Client: The target is the copper chaperone CopZ from Desulfotruncus: MSEYNHMGVPVVKSVLFEVKGMNTPEDRINVMNAIHKYSGVLFIDVNMHEEKVKVDYDPNNITIGDMCRYIESENYIVDVLSDS

The starting design is an antibody Fv: VH: EVKLHQSGAELVNPGASVKISCKAPGYTSTSYTMEWVKQRPGHGLEWIGEIFPLDGTINYNEKFKDKATFTADTSSNTAYMQLSSLTSDDSAVYYCAKLRRGYWGQGTTVTVSS VL: DIELTQSPSSMYASLGERVTITCKASQDINNNLNWFQQKPGKSPKTLIYHATKLEDGVPSRFSGSGSGQDYSLIISSLEFEDMGIYYCLQGRYLPWTFGGGTKLELK

Co-folded model of the target and the binder:
């Protein structure tokens, strides 16, 4: 069960990744699919030009380490730039 | 040259525990998954598991889940592997590595005396 | 677990010879394959990542090829410092797994 605030809204955290190796539109789709197929990912914004991926997620269902592993398994290089 | 620095060799009795340290340079160590690898002559290389220091996410190889325990200290850029209930089968060289980044430690030899 | 089968397990080769070492995966690993070299008493050194990409500082005589289940490491012209054991490693699926190694010795 996701944790909720007093307004009944799920708790959301954000992470910003640097993702190197995204060169084509198919790479955007690959990155989105690599992490969206798992529970807990609420929103993904991929900026191909800046090599950045912002993810809003439910920390009760997925961890930053999980997301890194999933993206890396598709042959991208991932660093965490910031997290909430 | 070696980019990860491991603690020194250990000579220990059966049944004891050892804790191997692995210090990563730089400010980005918490964003790298740290892998642990066992090497024995005749048994090849085996992945023990990994820790993501930033949030403590851990994946163990099932073969080692009752043998190895991972921790990390982000303030010192250091990851640790503890090996418990040592037997002669645990005598090996152990590496830490950031395999996605091509970084390897120098290895730590553990010798379990008979 | 993904099984990686390296061939040959050992070989002798002459200076200047082209050397090819193969690694076959038990299933498709989508180029998530590294090659590394280990010399006696030394820590491993990564040569190739993502099947075909050369690590910084690795001589250009090293190259990687392949896709799917079948991968190769190629040394275009063998040099004395290339002696050692070569391993492949896959990270597509947990647990990460290693090939059995290929020992390369000079004639």
């Amino acid at each position: 069960m996701s944790e909720y605030n007093h307004m009944g809204v799920p708790v959301v955290k954000s992470v910003l990744f640097e993702v190197k190796g995204m060169n084509t539109p198919e790479d955007r789709i690959n990155v989105m699919n690599a992490i969206h197929k798992y529970s807990g990912v609420l929103f993904i914004d991929v900026n191909m030009h800046e090599e950045k991926v912002k993810v809003d997620y439910d920390p009760n269902n997925i961890t930053i380490g999980d997301m890194c592993r999933y993206i890396e398994s598709e042959n991208y290089i991932v660093d965490v730039l910031s997290d909430s | 040259e070696v980019k990860l620095h491991q603690s020194g060799a250990e000579l220990v009795n059966p049944g004891a525990s050892v804790k191997i340290s692995c210090k990563a340079p730089g400010y980005t160590s918490t964003s790298y998954t740290m892998e642990w690898v066992k090497q024995r002559p005749g048994h090849g290389l085996e992945w023990i598991g990994e820790i993501f220091p930033l949030d403590g996410t851990i994946n163990y190889n099932e073969k080692f889940k009752d043998k190895a325990t991972f921790t990390a200290d982000t303030s010192s850029n250091t990851a640790y592997m503890q090996l418990s209930s040592l037997t002669s089968d645990d005598s090996a060289v152990y590496y830490c590595a950031k395999l996605r980044r091509g970084y390897w430690g120098q290895g730590t030899t553990v010798t379990v005396s008979s | 677990d993904i099984e990686l089968t390296q061939s040959p397990s050992s070989m002798y080769a002459s200076l200047g010879e082209r050397v090819t070492i193969t690694c076959k995966a038990s299933q498709d690993i989508n180029n998530n394959l590294n090659w590394f070299q280990q010399k006696p008493g030394k820590s491993p050194k990564t040569l190739i990542y993502h099947a075909t990409k050369l690590e910084d500082g690795v001589p250009s005589r090293f190259s990687g090829s392949g896709s799917g289940q079948d991968y190769s490491l190629i040394i275009s012209s063998l040099e004395f410092e290339d002696m050692g054991i070569y391993y492949c490693l896959q990270g597509r699926y947990l647990p990460w797994t290693f090939g059995g190694g290929t020992k390369l010795e000079l004639k």

How does it sit?

Consultant: Every structure and outcome here is computed, not measured. Numbering is sequential along each chain, and residues without VH or VL belong to the target. VH Phe52 lies against helical Ile64, Gly65 and Cys68, with VH Asp55 and Thr57 hydrogen-bonding nearby. VH Arg100 and Arg101 pair with Glu72 and Asp79, while VL loops reach Arg69 and Ser73 through Asn75.

Client: What happens with VH S31G and VL Y93E?

Consultant: Predicted binding is greatly reduced. VH Ser31 rested on Val80, while VL Tyr93 had no stable contact. The variant finds no reliable placement, so the cause is unclear.

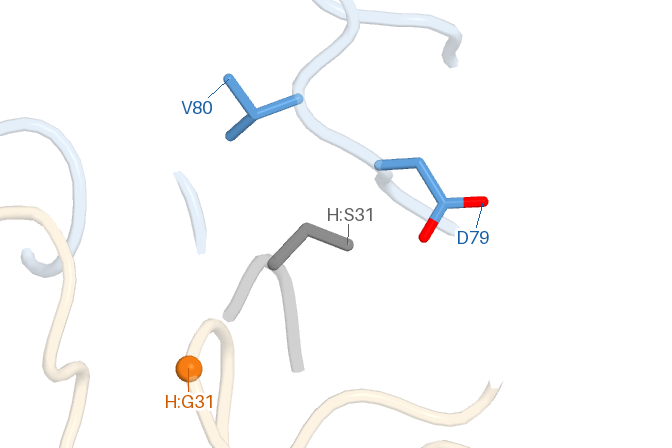
VH S31G near Asp79 and Val80, overlaid on the earlier pose, with old side chains gray, new ones orange and target residues blue. Here and below, any dashes link polar atoms that lie close in one sampled model; a bond that most other predictions lack is treated as absent in the text.

Client: And VH S31G with VL W96L?

Consultant: The modelled interaction gets much stronger, making this the working design. VH Gly31 only grazes the target around Val80, and VL Leu96 brushes Arg69. VL Asn32 and Arg92 gain backbone hydrogen bonds to Asn75 and Ser73 respectively, though the Glu74 salt bridge goes. Smaller residues may allow closer seating, but neither substitution is isolated.

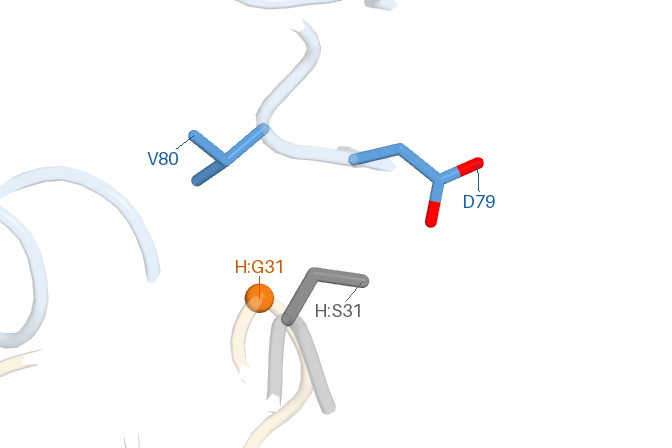
VH S31G beside Asp79 and Val80.

Client: What about VH Y32R and T57N?

Consultant: That variant is far inferior by the score. VH Arg32 gains a salt bridge to Asp79, and VH Asn57 bonds to Thr63 and Asp66. However, threonine's packing on Gly65 disappears, as do the new VL backbone bonds, perhaps outweighing those gains.

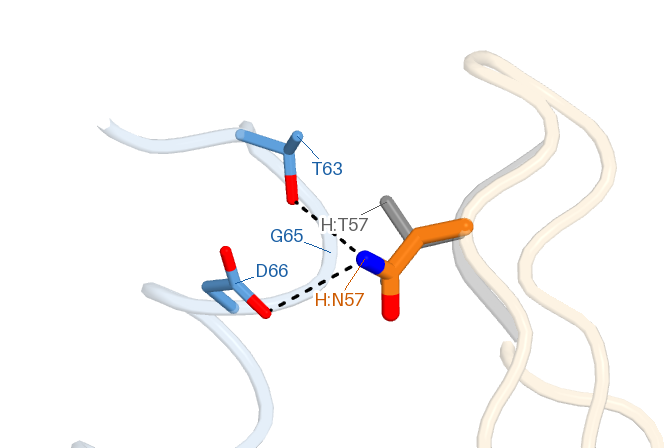
VH T57N with Thr63, Gly65 and Asp66.

Client: VH L54G and T57S, plus VL N30K?

Consultant: It is predicted to bind much more weakly. VH Gly54 loses leucine's contact with Val80, and VH Ser57 merely skims Thr63 and Gly65. VL Lys30 keeps the backbone bond to Asn75. Lost packing is a plausible cause.

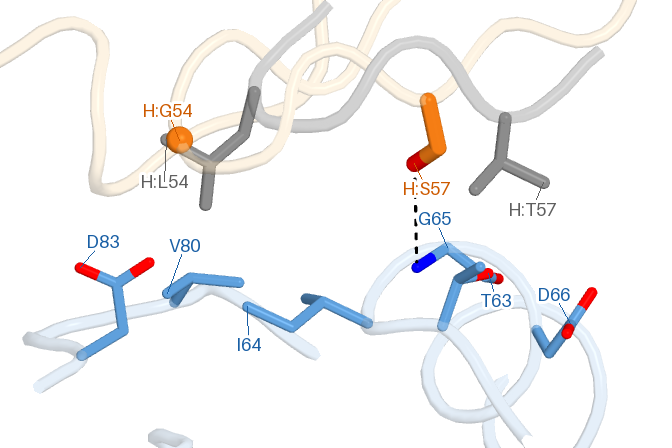
VH T57S and L54G with Thr63, Ile64, Gly65, Asp66, Val80 and Asp83.

Client: What does VL Y93E do alone?

Consultant: Predicted binding is reduced. Neither residue holds a target contact, but neighboring VL Arg92 rearranges its Ser73 bond and pairs with Glu74 again. The effect is probably indirect.

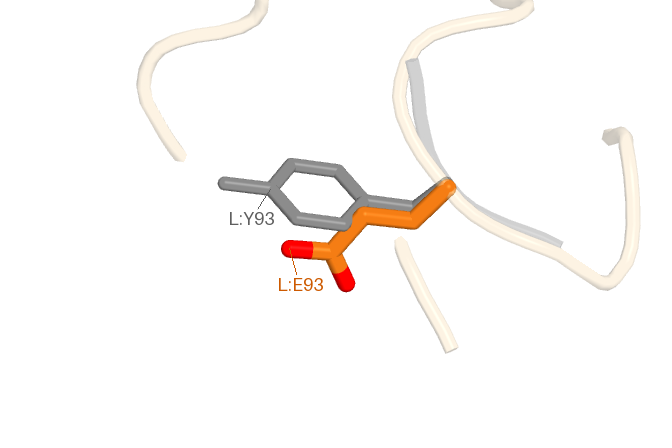
VL Y93E, with no target residue close enough to draw.

Client: And VH F52Y?

Consultant: The modelled interaction gets far weaker, with no dependable pose. Phenylalanine fits against Ile64, Gly65 and Cys68, a largely nonpolar patch that may have neither room nor a partner for tyrosine's hydroxyl.

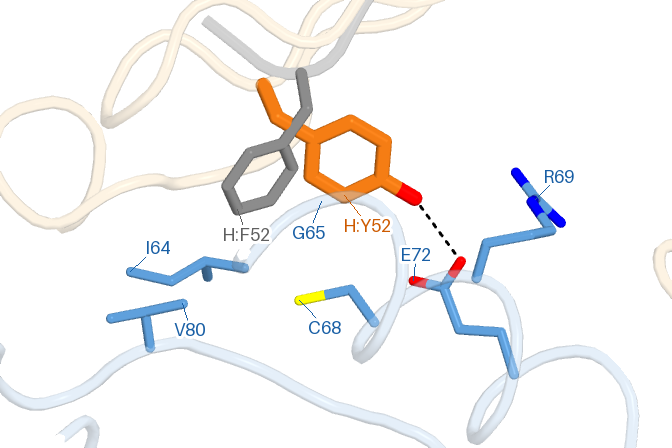
VH F52Y with Ile64, Gly65, Cys68, Arg69, Glu72 and Val80.

Client: How does VH P53V fare?

Consultant: Predicted binding is improved, and the working design adopts it. Neither residue keeps a target contact, so contacts cannot explain this. Removing proline's constraint might help the loop position VH Phe52 and Leu54.

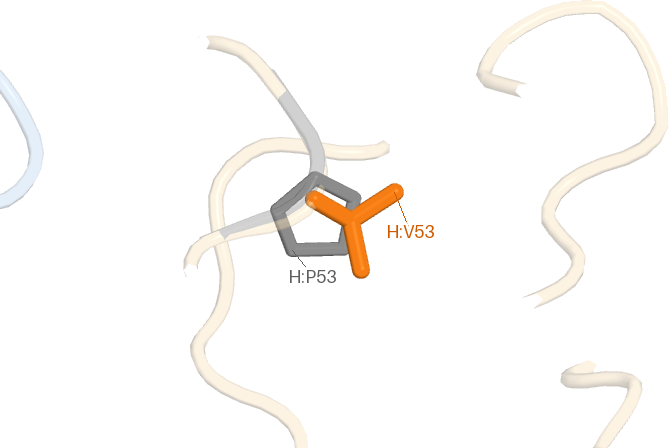
VH P53V, with no target residue within drawing range.

Client: VH T30N together with T33N?

Consultant: By the score, that is far inferior. Neither threonine had a lasting contact, and of the replacements only VH Asn33 brushes the target, at Arg69. VH Phe52 loses Ile64, while VH Leu54 picks up Ile64 and Asp83.

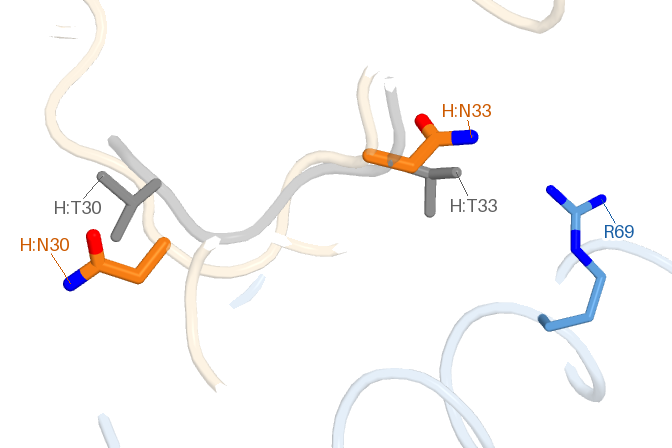
VH T30N and T33N with Arg69.

Client: What about VH T33N by itself?

Consultant: Predicted binding again drops sharply. Ile64 passes from VH Phe52 to Leu54 as before. In this setting, asparagine seems to disturb the packing without finding a hydrogen-bond partner.

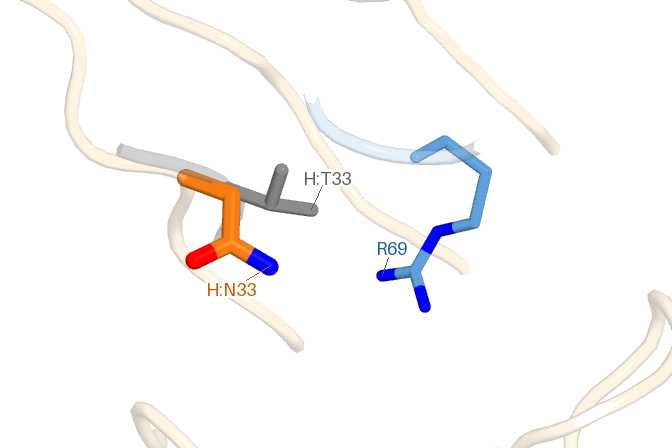
VH T33N beside Arg69.

Client: And VH T33N with R101D?

Consultant: The modelled interaction gets weaker, though less severely. VH Asn33 grazes Arg69 and Glu72, and VH Phe52 still loses Ile64. VH Asp101 gives up arginine's salt bridge to Asp79 and hydrogen bond to the Val78 backbone. The milder loss suggests those are dispensable here.

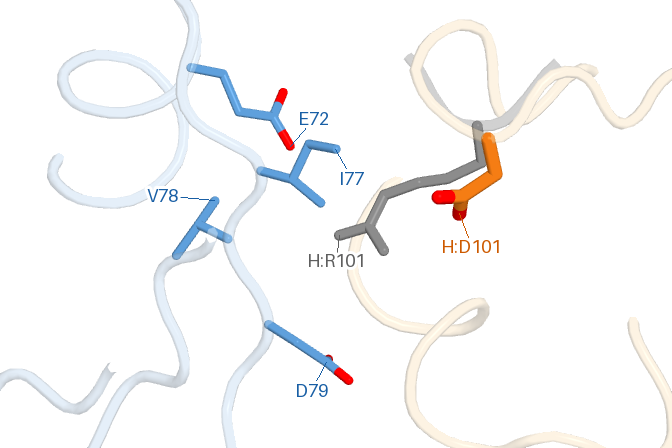
VH R101D with Glu72, Ile77, Val78 and Asp79.

Client: Suppose VH T33N and R101D come with VL Y93E?

Consultant: That variant is predicted to bind far more weakly. VH Asn33 only brushes Arg69, and neither new acid engages the target. VL Glu93 again appears costly, perhaps because this face is already acidic.

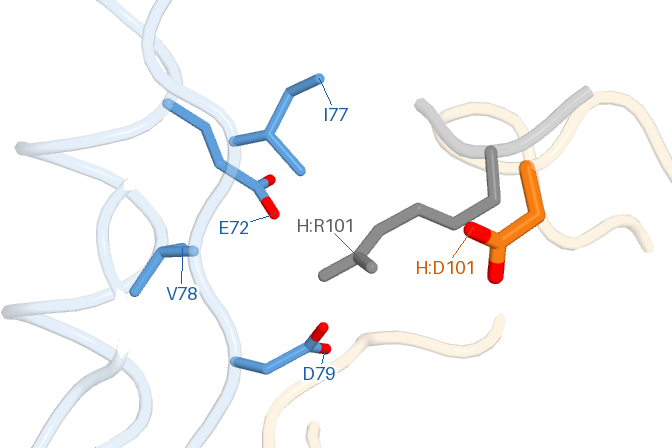
VH R101D near Glu72, Ile77, Val78 and Asp79.

Client: VH T33N and I58T, with VL Y93E?

Consultant: Predicted binding is greatly reduced. VH position 58 and VL position 93 have no stable contact before or after. VH Asn33 again just skims Arg69 while VH Phe52 loses Ile64, echoing VH T33N alone.

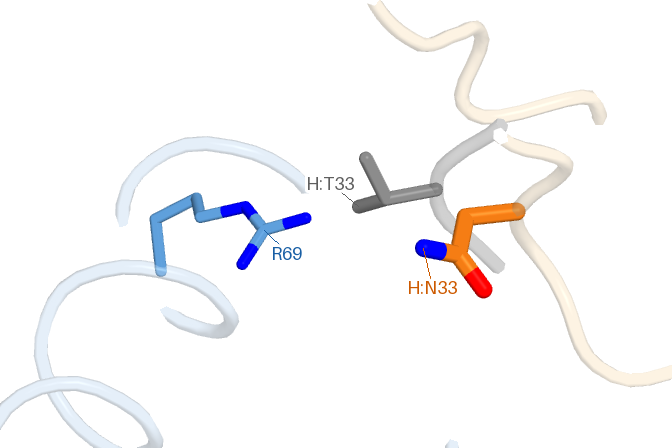
VH T33N near Arg69.

Client: What of VH T33N, I58T and R101D?

Consultant: The modelled interaction gets stronger, and all three enter the working design. VH Asn33 now hydrogen-bonds to Glu72, and VH Phe52 keeps Ile64. VH Asp101 makes no steady contact, but VH Ser29 bonds to Asp79, and VH Arg100 moves away from the like-charged Arg69 onto Ile77. The same variant without VH I58T was inferior, so Thr58 helps in this combination, presumably indirectly, since it has no stable target contact.

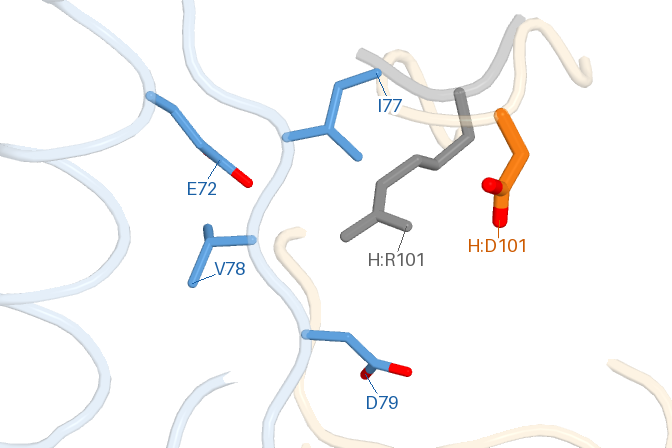
VH R101D alongside Glu72, Ile77, Val78 and Asp79.

Client: How about VH N33H with VL N30P and N31R?

Consultant: Predicted binding is essentially unchanged, so the working design stays. VH His33 trades the Glu72 bond for packing on Gly65 and Arg69. VL Pro30 retains the backbone bond to Asn75 and VL Arg31 adds one, while VL Asn32 loses Glu72. Gains and losses may cancel.

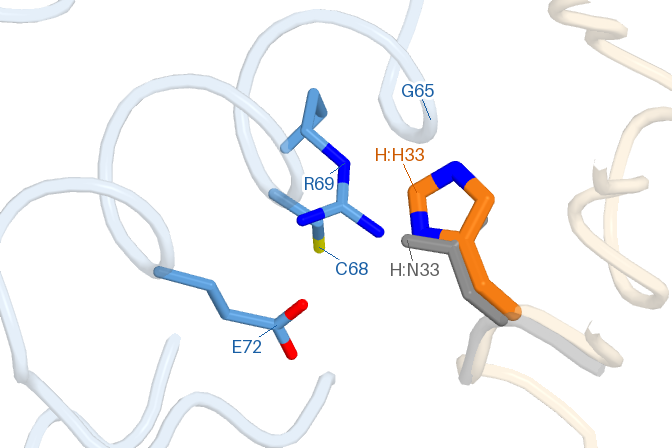
VH N33H with Gly65, Cys68, Arg69 and Glu72.

Client: VH T57G and VL G91A?

Consultant: The variant is far inferior by the score and has no trustworthy pose. Glycine removes the side chain that held Thr63 and Gly65, while alanine adds bulk near Arg69 and Ser73. Either could be responsible.

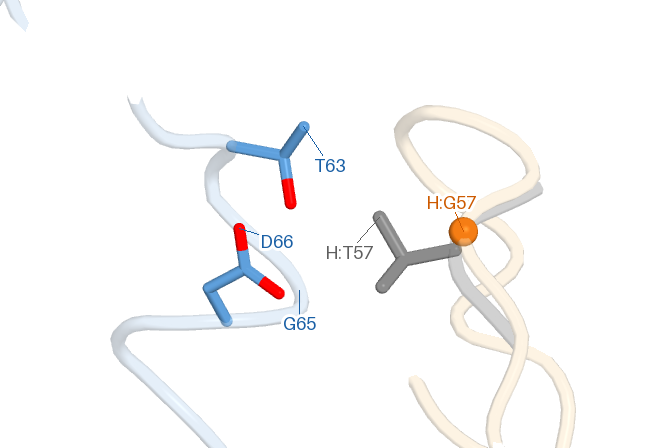
VH T57G overlaid on the earlier pose, with Thr63, Gly65 and Asp66.

Client: And VH F52I and R100Y, with VL N32L?

Consultant: It is predicted to bind much more weakly, in a different pose. VH Ile52 only grazes Tyr70, VH Tyr100 leaves Ile77 through Asp79 for Thr63, and VL Leu32 lands on Ile64. Leucine cannot reproduce asparagine's side-chain hydrogen bonds around Asn75, but with several anchors changed, blame cannot be assigned.

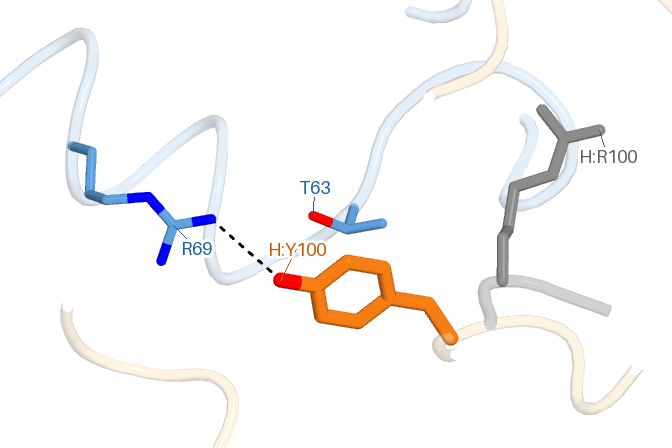
VH R100Y with Thr63 and Arg69, the old binder overlaid on the new pose.

Client: What if VH N33T restores the threonine?

Consultant: Predicted binding is reduced. The hydrogen bond from VH position 33 to Glu72 goes, along with the VH Ser29 bond to Asp79 and VH Leu54 packing on Val80, although VH Arg100 pairs with Glu72. Asparagine therefore helps in this background, having hurt in the earlier one.

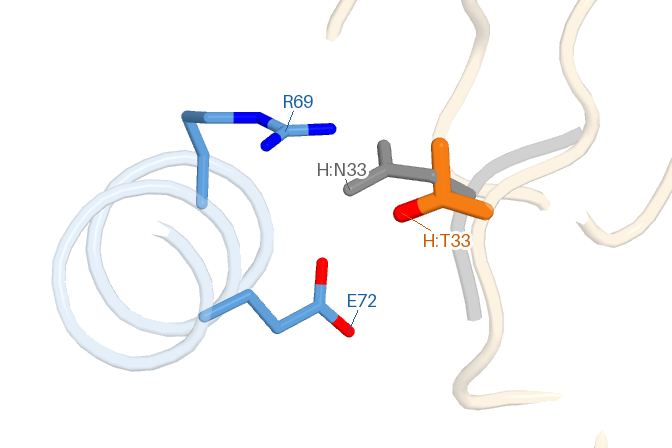
VH N33T with Arg69 and Glu72.

Client: VH F52K with VL Y49F and L94R?

Consultant: The modelled interaction gets much weaker, and no convincing pose emerges. Lysine brings charge to the nonpolar patch, and arginine replaces a leucine that lay against positive Arg69. Both plausibly hurt. VL Tyr49 had only brushed Ile77.

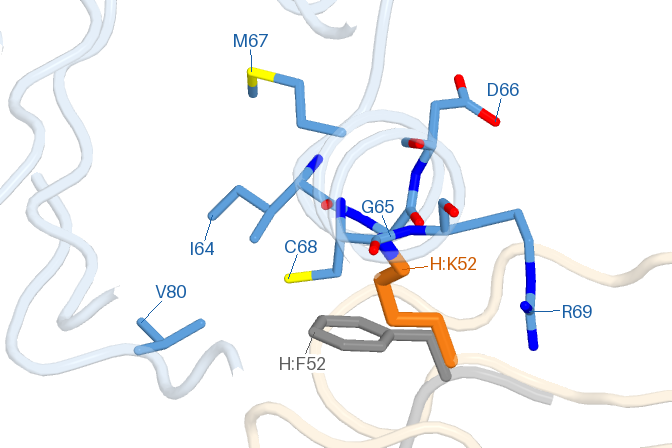
VH F52K overlaid on the earlier pose, with Ile64 through Arg69 and Val80.

Client: Which design comes out best?

Consultant: The one carrying VH S31G, T33N, P53V, I58T and R101D with VL W96L. It has a confidently modelled interface and is predicted to bind far more tightly than the start: VH: EVKLHQSGAELVNPGASVKISCKAPGYTSTGYNMEWVKQRPGHGLEWIGEIFVLDGTTNYNEKFKDKATFTADTSSNTAYMQLSSLTSDDSAVYYCAKLRDGYWGQGTTVTVSS VL: DIELTQSPSSMYASLGERVTITCKASQDINNNLNWFQQKPGKSPKTLIYHATKLEDGVPSRFSGSGSGQDYSLIISSLEFEDMGIYYCLQGRYLPLTFGGGTKLELK

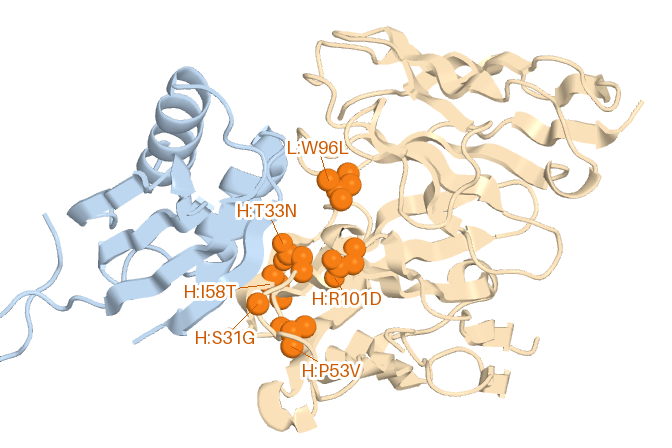
The final complex, with the target pale blue, the binder pale orange and side chains that differ from the start as orange spheres.

Client: So what does this target want?

Consultant: The predictions favor phenylalanine at VH 52 against Ile64, Gly65 and Cys68, supported by leucine at VH 54 on Val80. Beside them, VH Asp55 bonds to the helix backbone and VH Thr57 to Thr63. Arg69 is met by the acids VH Glu35 and Glu50 and by nonpolar VL Leu94. VH Arg100 spans Ile77 through Asp79, while VL Asn32 and His50 hold the Asn75 region. Asparagine at VH 33 suits Glu72, but is favored only alongside VH Thr58 and Asp101. Valine is preferred to proline at VH 53, and the smaller VH Gly31 and VL Leu96 do well together.

The predictions disfavor a hydroxyl at VH 52 and glutamate at VL 93. Less certainly, since those substitutions came in groups, they argue against charge at VH 52, trimming VH 54 or 57, and positive charge facing Arg69.